Binder variants against a FAS1 domain-containing protein from Microbacteriaceae

Target sequence: MKKRLALAGLASLALAASTAAPAVAAGHDGPTITDIAVAASGGVGAYDTNGGDYDILVGALVATGLAGATADPSADLTVFAPNDEAFLRLVTDLTGSRPATEQEALATAATLPNLVDVLLYHVSAGEKSRTQVVKAGSVDTLSGVSFRVQGVNLRDGAPLADPKILPEFSNIHASNGVIHTIDRVLVPGS

Starting binder: QNYSLSKEEIRELIEIAKEQFKETIRRLKMSRERAEEALALKFEVYSDVLSDEEKKRIFDEVLND

All structures and effects on binding described here come from computational prediction, and none has been measured.

1. p.Tyr3Ser + p.Glu44Trp + p.Val45Trp is predicted to bind far worse than the starting design, which remains the template. In the binder's second helix, Glu44 rests against target Leu13 and Val45 against target Leu10 and Val62, while Tyr3, in the N-terminal loop, has no consistent partner. The variant cannot be placed reliably on the target. Two adjacent indole rings may be too bulky here, though no mutation is tested alone.

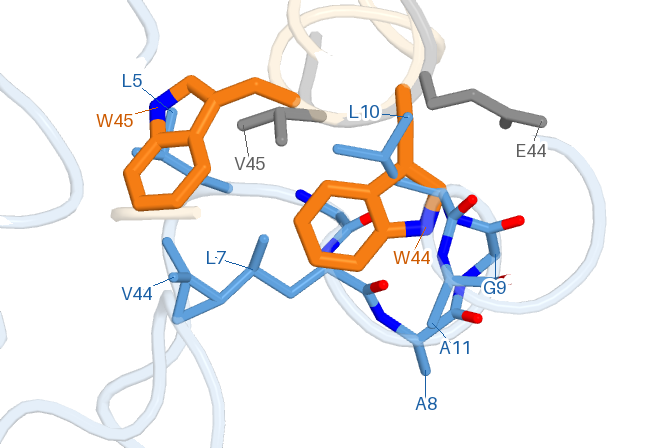
Binder p.Glu44Trp and p.Val45Trp overlaid on the template's pose near target Leu10 and Val44, with old side chains gray, new ones orange and target residues blue. Here and below, any dashes link polar atoms that lie close in one sampled model; some don't hold up in repeat predictions, and the text doesn't count them.

2. With p.Ala17Ser + p.Gln20Met, predicted binding is improved, and the pair enters the template. Both lie in the binder's first helix. Ser17 keeps the alanine's contact with target Ala63. Met20 gives up the glutamine's hydrogen bonds to the backbone of target Ala110 and Leu112 but still lies against Thr64, Leu115 and Val116. A flexible, nonpolar side chain plausibly suits this largely hydrophobic patch better than an amide, although the serine may share the credit.

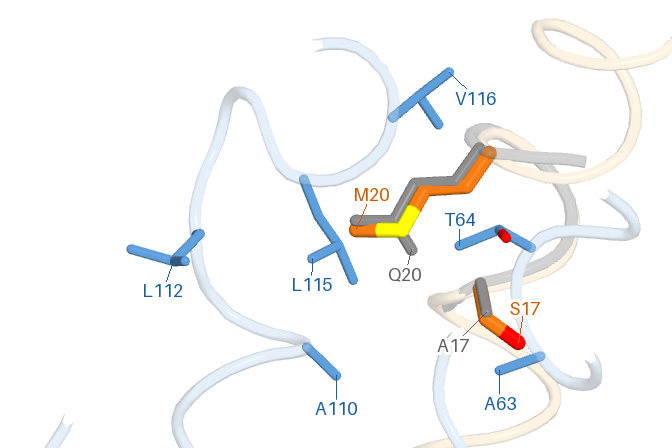
Binder p.Gln20Met and p.Ala17Ser with target Ala63, Thr64, Leu115 and Val116.

3. p.Val45Ala + p.Leu63Ile ranks higher and is carried forward. Binder Val45 sits against target Leu13 and Val62, whereas the alanine only grazes Val62. Binder position 63, in the third helix, makes no lasting contact with either side chain. The pose shifts: binder Met20 gains target Ala110, while binder Leu5 and Leu41 lose their packing against target Ala107 and Val62, respectively. The smaller residue at 45 may let the helices settle more favorably.

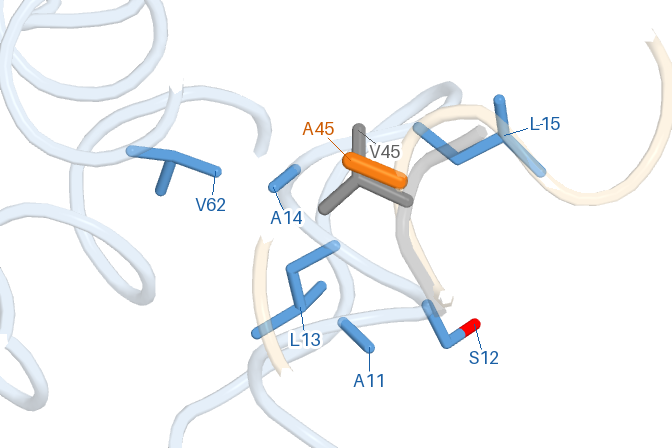
Binder p.Val45Ala with target Leu13 and Val62.

4. The modelled interaction gets much weaker with p.Leu28Val + p.Ala38Tyr + p.Asp48Phe, so the template is kept. Binder Leu28, in the first helix, normally meets target Leu120. In the second helix, Ala38 lies against target Gly65 and Asp48 has no regular partner. No dependable pose emerges for the variant. Valine may fall short of the target leucine, and tyrosine may not fit where a methyl group faces a glycine.

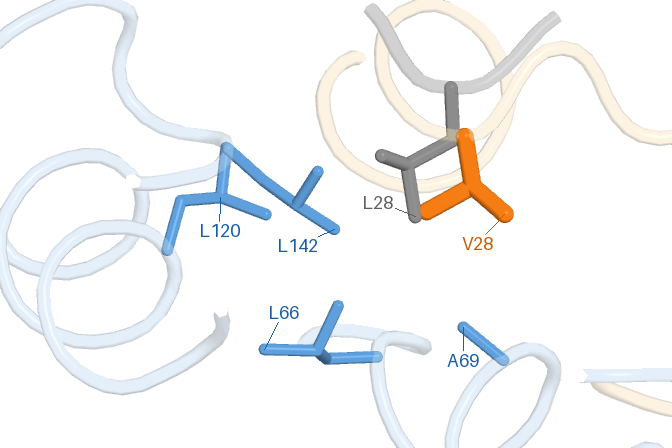
Binder p.Leu28Val overlaid on the template's pose near target Leu66 and Leu120.

5. p.Leu13Phe is predicted to boost binding and joins the template. The leucine, in the binder's first helix, reaches only target Leu106. Phenylalanine keeps that contact and adds target Ala63, Ala107 and Ala110. As the sole mutation, it accounts for the gain, probably because short alanine side chains leave a shallow hydrophobic hollow that a broad ring can cover.

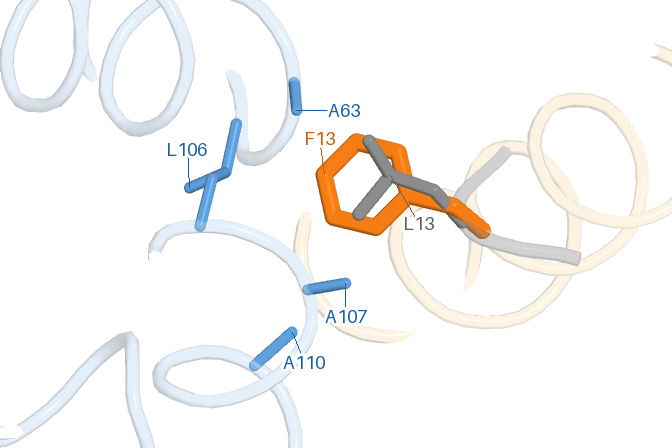
Binder p.Leu13Phe with target Ala63, Leu106, Ala107 and Ala110.

6. Predicted binding is sharply reduced by p.Leu5Phe + p.Arg27Asn + p.Glu44Thr, and the variant is dropped. In the template, binder Leu5 touches target Gln103, binder Glu44 touches target Leu10, and binder Arg27, in the first helix, forms a salt bridge with target Asp117 while leaning on Leu120. The variant's placement is too uncertain to read contacts from. Short, neutral asparagine cannot supply the salt bridge, one likely cost among three simultaneous changes.

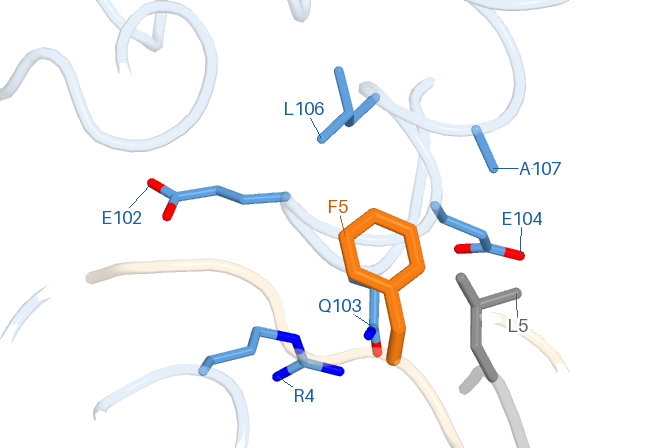
Binder p.Leu5Phe overlaid on the template's pose near target Gln103, Leu106 and Ala107.

7. p.Glu37Leu + p.Ala38Ser + p.Ser47Ala ranks far lower, leaving the template as it is. Binder positions 37 and 47, in the second helix, have no stable target contact before or after. Ala38 only brushes target Gly65 and Gly68, whereas Ser38 hydrogen-bonds to the backbone of both and presses against Gly65 in a shifted pose. These added contacts do not explain the loss, and they show that new hydrogen bonds need not mean a better design.

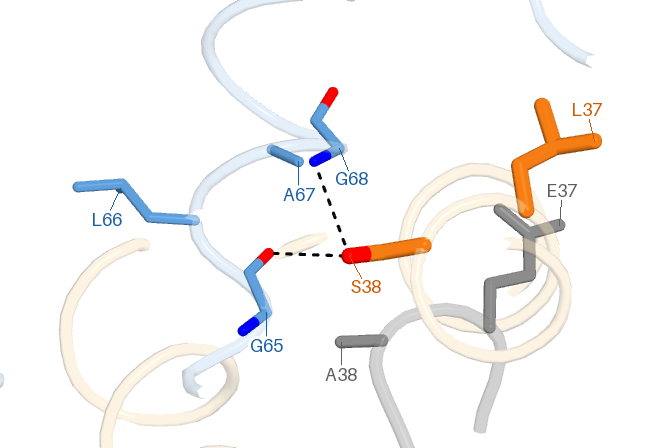
Binder p.Ala38Ser and p.Glu37Leu with target Gly65 through Gly68.

8. The variant p.Arg11Leu + p.Leu41Tyr + p.Lys42Leu is predicted to bind better and becomes the template. In the binder's second helix, Leu41 only skims target Val62 and Ala67, but tyrosine lies against both and extends to target Thr34 and Val44. Leu42 retains target Val62 while losing the lysine's packing and backbone hydrogen bond with Ala63. Binder position 11 remains without a regular partner. As the pose shifts, binder Ser17 hydrogen-bonds to the backbone of target Ala63, and binder Met20 and Phe21 close onto that same alanine. Met20 loses target Ala110, and binder Arg34 loses its salt bridge with target Asp72. Fuller nonpolar coverage around target Val62 and Ala63 may outweigh these losses, but no single mutation can be credited.

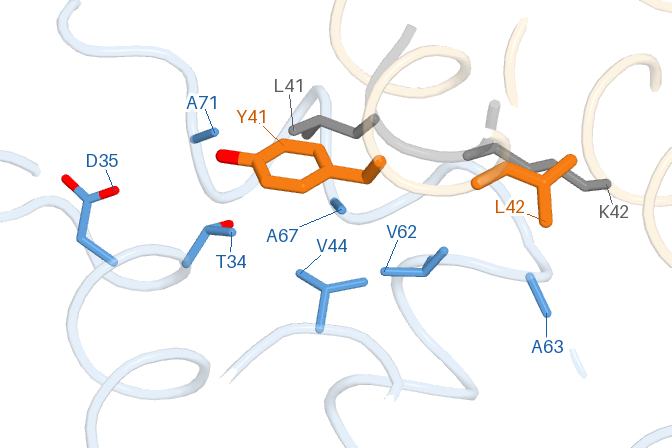
Binder p.Leu41Tyr and p.Lys42Leu with target Thr34, Val44, Val62, Ala63 and Ala67.

9. p.Glu37Ile + p.Ala45Leu is predicted to diminish binding and is not kept. Binder position 37 loses its faint contact with target Ala71. Leu45 bears on target Val62, which the alanine hardly reaches. Binder Tyr41 trades target Val44 for Ala71, and binder Arg34 gains a hydrogen bond to the backbone of target Gly68. Leucine may crowd the neighboring tyrosine, in keeping with the preference for a small residue at 45 suggested by variants 1 and 3.

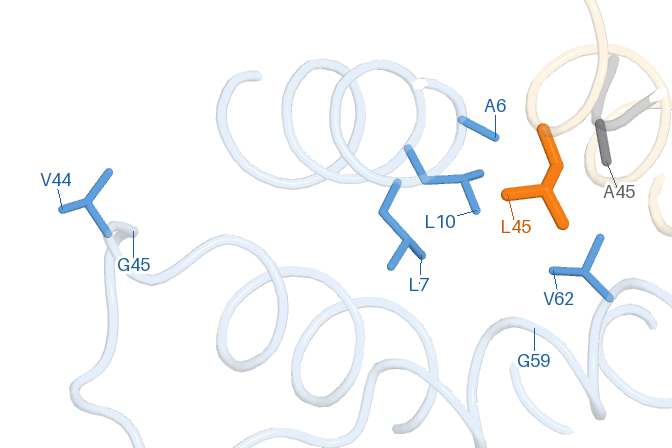
Binder p.Ala45Leu with target Leu10, Val44 and Val62.

10. Predicted binding is essentially unchanged by p.Arg34Met + p.Tyr41Met, and the template stands. Binder Met34 lies against target Gly68 and Asp72 as the arginine does, so a positive charge seems unnecessary at this second-helix site. Binder Met41 keeps target Val62 and Ala67 but lets go of Thr34 and Val44. Unless the two mutations offset each other, the tyrosine's extra reach adds little.

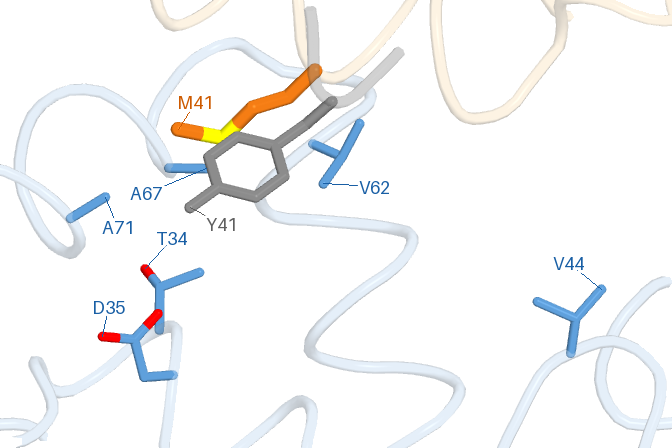
Binder p.Tyr41Met with target Thr34, Val44, Val62 and Ala67.

11. p.Glu23Arg + p.Arg27Asp + p.Leu42Arg ranks much lower and is set aside. The binder adopts a different pose. Its residue 23 leaves target Val116 to hydrogen-bond with the backbone of Ala39 and Ala40, and its residue 42 leaves target Val62 for the backbone of Glu168. Binder Asp27 finds no lasting partner. In the template's pose, that acid would face target Asp117 in place of the salt bridge, and Arg42 would put a charge against a valine. Either could disfavor the original site.

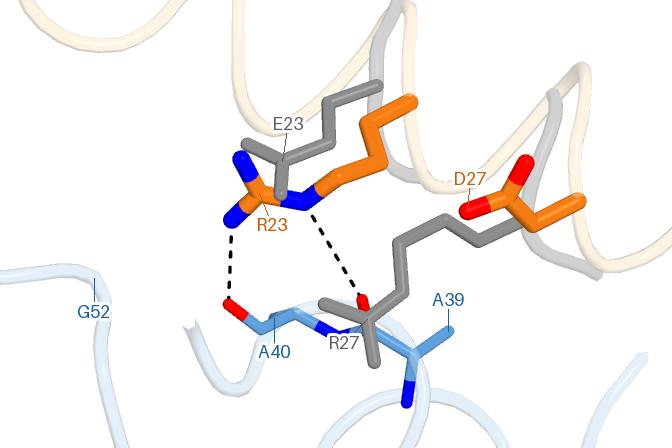
Binder p.Glu23Arg and p.Arg27Asp near target Ala39, Ala40 and Gly52, with the template overlaid on the variant's pose.

12. p.Ile10Thr ranks about level with the template and does not replace it. The isoleucine, early in the binder's first helix, has only a glancing contact with target Gln103, and the smaller, polar threonine has no consistent one. This position appears to contribute little to the interface.

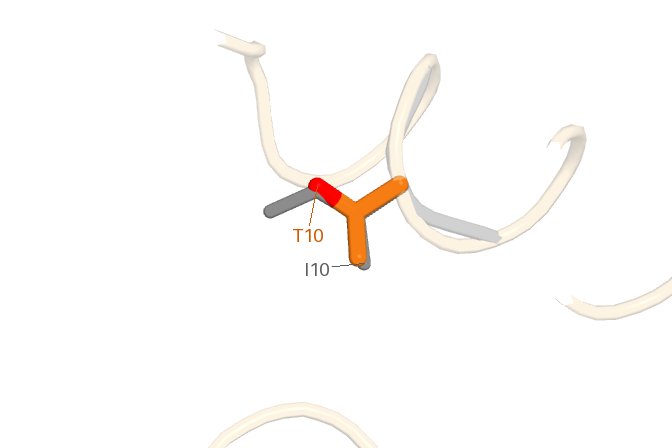
Binder p.Ile10Thr, with the template overlaid on the variant's pose and no target residue close enough to draw.

13. With p.Leu5Phe + p.Phe13Ile + p.Met20Phe, the modelled interaction gets far weaker, and none of the three is retained. In a shifted pose, binder Phe5 moves from target Gln103 to target Leu5 and Gly9. Binder Ile13 abandons the hollow at target Ala63, Leu106, Ala107 and Ala110 for Ala6, Gly9 and Leu10. Binder Phe20 keeps target Thr64, Leu115 and Val116, but both it and binder Ser17 lose their packing on Ala63. Binder Arg27 gains target Leu120 and a backbone hydrogen bond to Ser143, evidently without compensating. Given variant 5, removing the ring at 13 is a probable contributor.

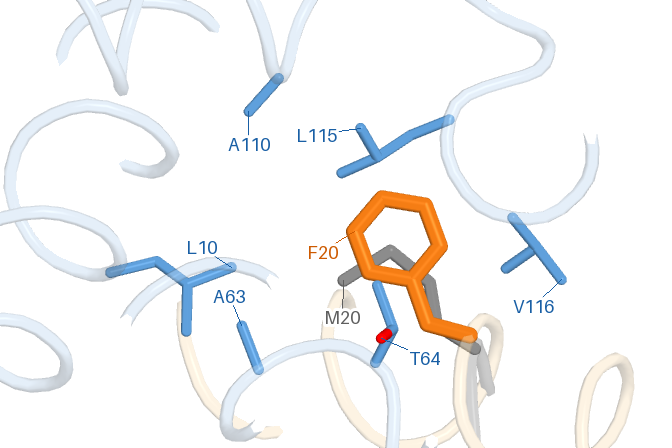
Binder p.Met20Phe near target Thr64, Leu115 and Val116, with the template overlaid on the variant's pose.

14. p.Ile10Leu + p.Glu44Pro is predicted to bind much worse, and the template is again retained. Binder position 10 loses its marginal contact with target Gln103, and binder position 44 swaps a light touch on target Val44 for one on target Ala17. The pose shifts, taking binder Leu5 off target Gln103 and moving binder Phe13 from target Ala63 and Leu106 toward Leu10. Since position 10 tolerates threonine, proline is the likelier cause: it lacks a backbone NH and may distort the second helix.

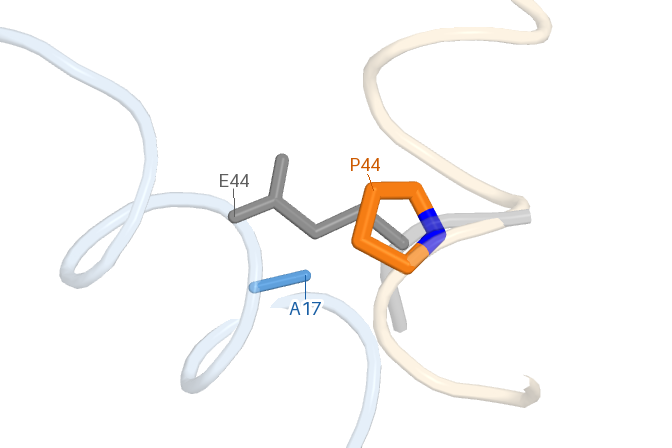
Binder p.Glu44Pro near target Ala17, with the template overlaid on the variant's pose.

15. p.Glu23Phe leaves predicted binding about the same and is not adopted. Binder Glu23, in the first helix, rests on target Val116 close to the like charge of Asp117. Phenylalanine keeps the valine contact and removes that charge, while binder Arg27 gains target Leu120 and a hydrogen bond to the backbone of Ser143. These changes bring no net benefit, suggesting that the neighboring acids cost little.

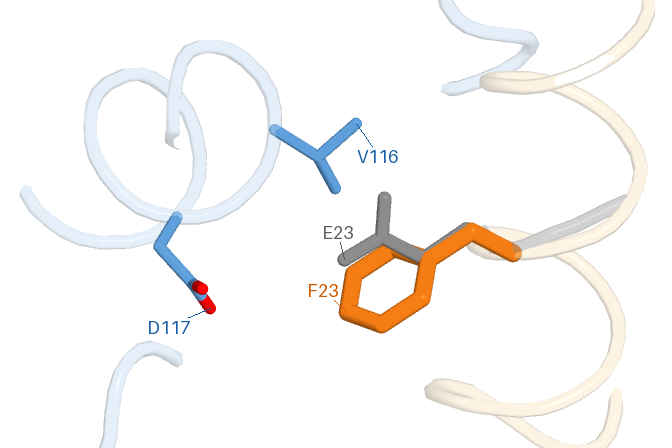
Binder p.Glu23Phe near target Val116 and Asp117, with the template overlaid on the variant's pose.

The best design is variant 8, which carries p.Arg11Leu + p.Leu13Phe + p.Ala17Ser + p.Gln20Met + p.Leu41Tyr + p.Lys42Leu + p.Val45Ala + p.Leu63Ile. It is predicted to bind far better than the starting design, with a confidently modelled interface.

Final binder: QNYSLSKEEILEFIEISKEMFKETIRRLKMSRERAEEALAYLFEAYSDVLSDEEKKRIFDEVIND

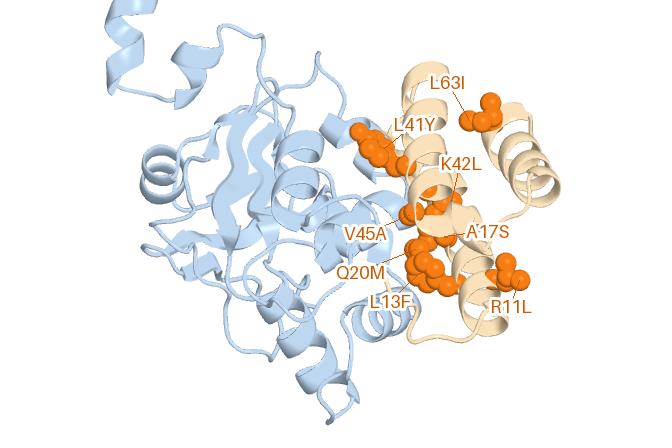
The whole final complex, with the target pale blue, the binder pale orange and side chains that differ from the start as orange spheres.

The predictions favor mostly nonpolar coverage of target Val62 through Gly68 and the adjoining surface from Leu106 to Leu120. On the binder's first helix, the clearest preference is an aromatic ring at 13, over target Ala63, Leu106, Ala107 and Ala110. Met20 supplies a flexible hydrophobe against target Leu115 and Val116, binder Phe21 covers target Ala63 through Gly65, and binder Ser17 and Thr24 hydrogen-bond to the backbone of target Ala63 and Thr64. Binder Arg27 pairs with target Asp117, and binder Leu28 meets target Leu120. On the second helix, the favored pattern is tyrosine or methionine at 41 and leucine at 42, both against target Val62, with alanine at 38 and 45. The binder's N-terminal loop adds contacts with target Thr101 and Gln103. Binder positions 10, 23 and 34 each tolerate a change of chemistry.

The predictions argue against losing Phe13 or Arg27 from the binder, enlarging its positions 5, 38 or 45, placing a charge at 42, and replacing Glu44, particularly with proline. Apart from the value of Phe13, these cautions rest on variants with several mutations and remain tentative for any one position.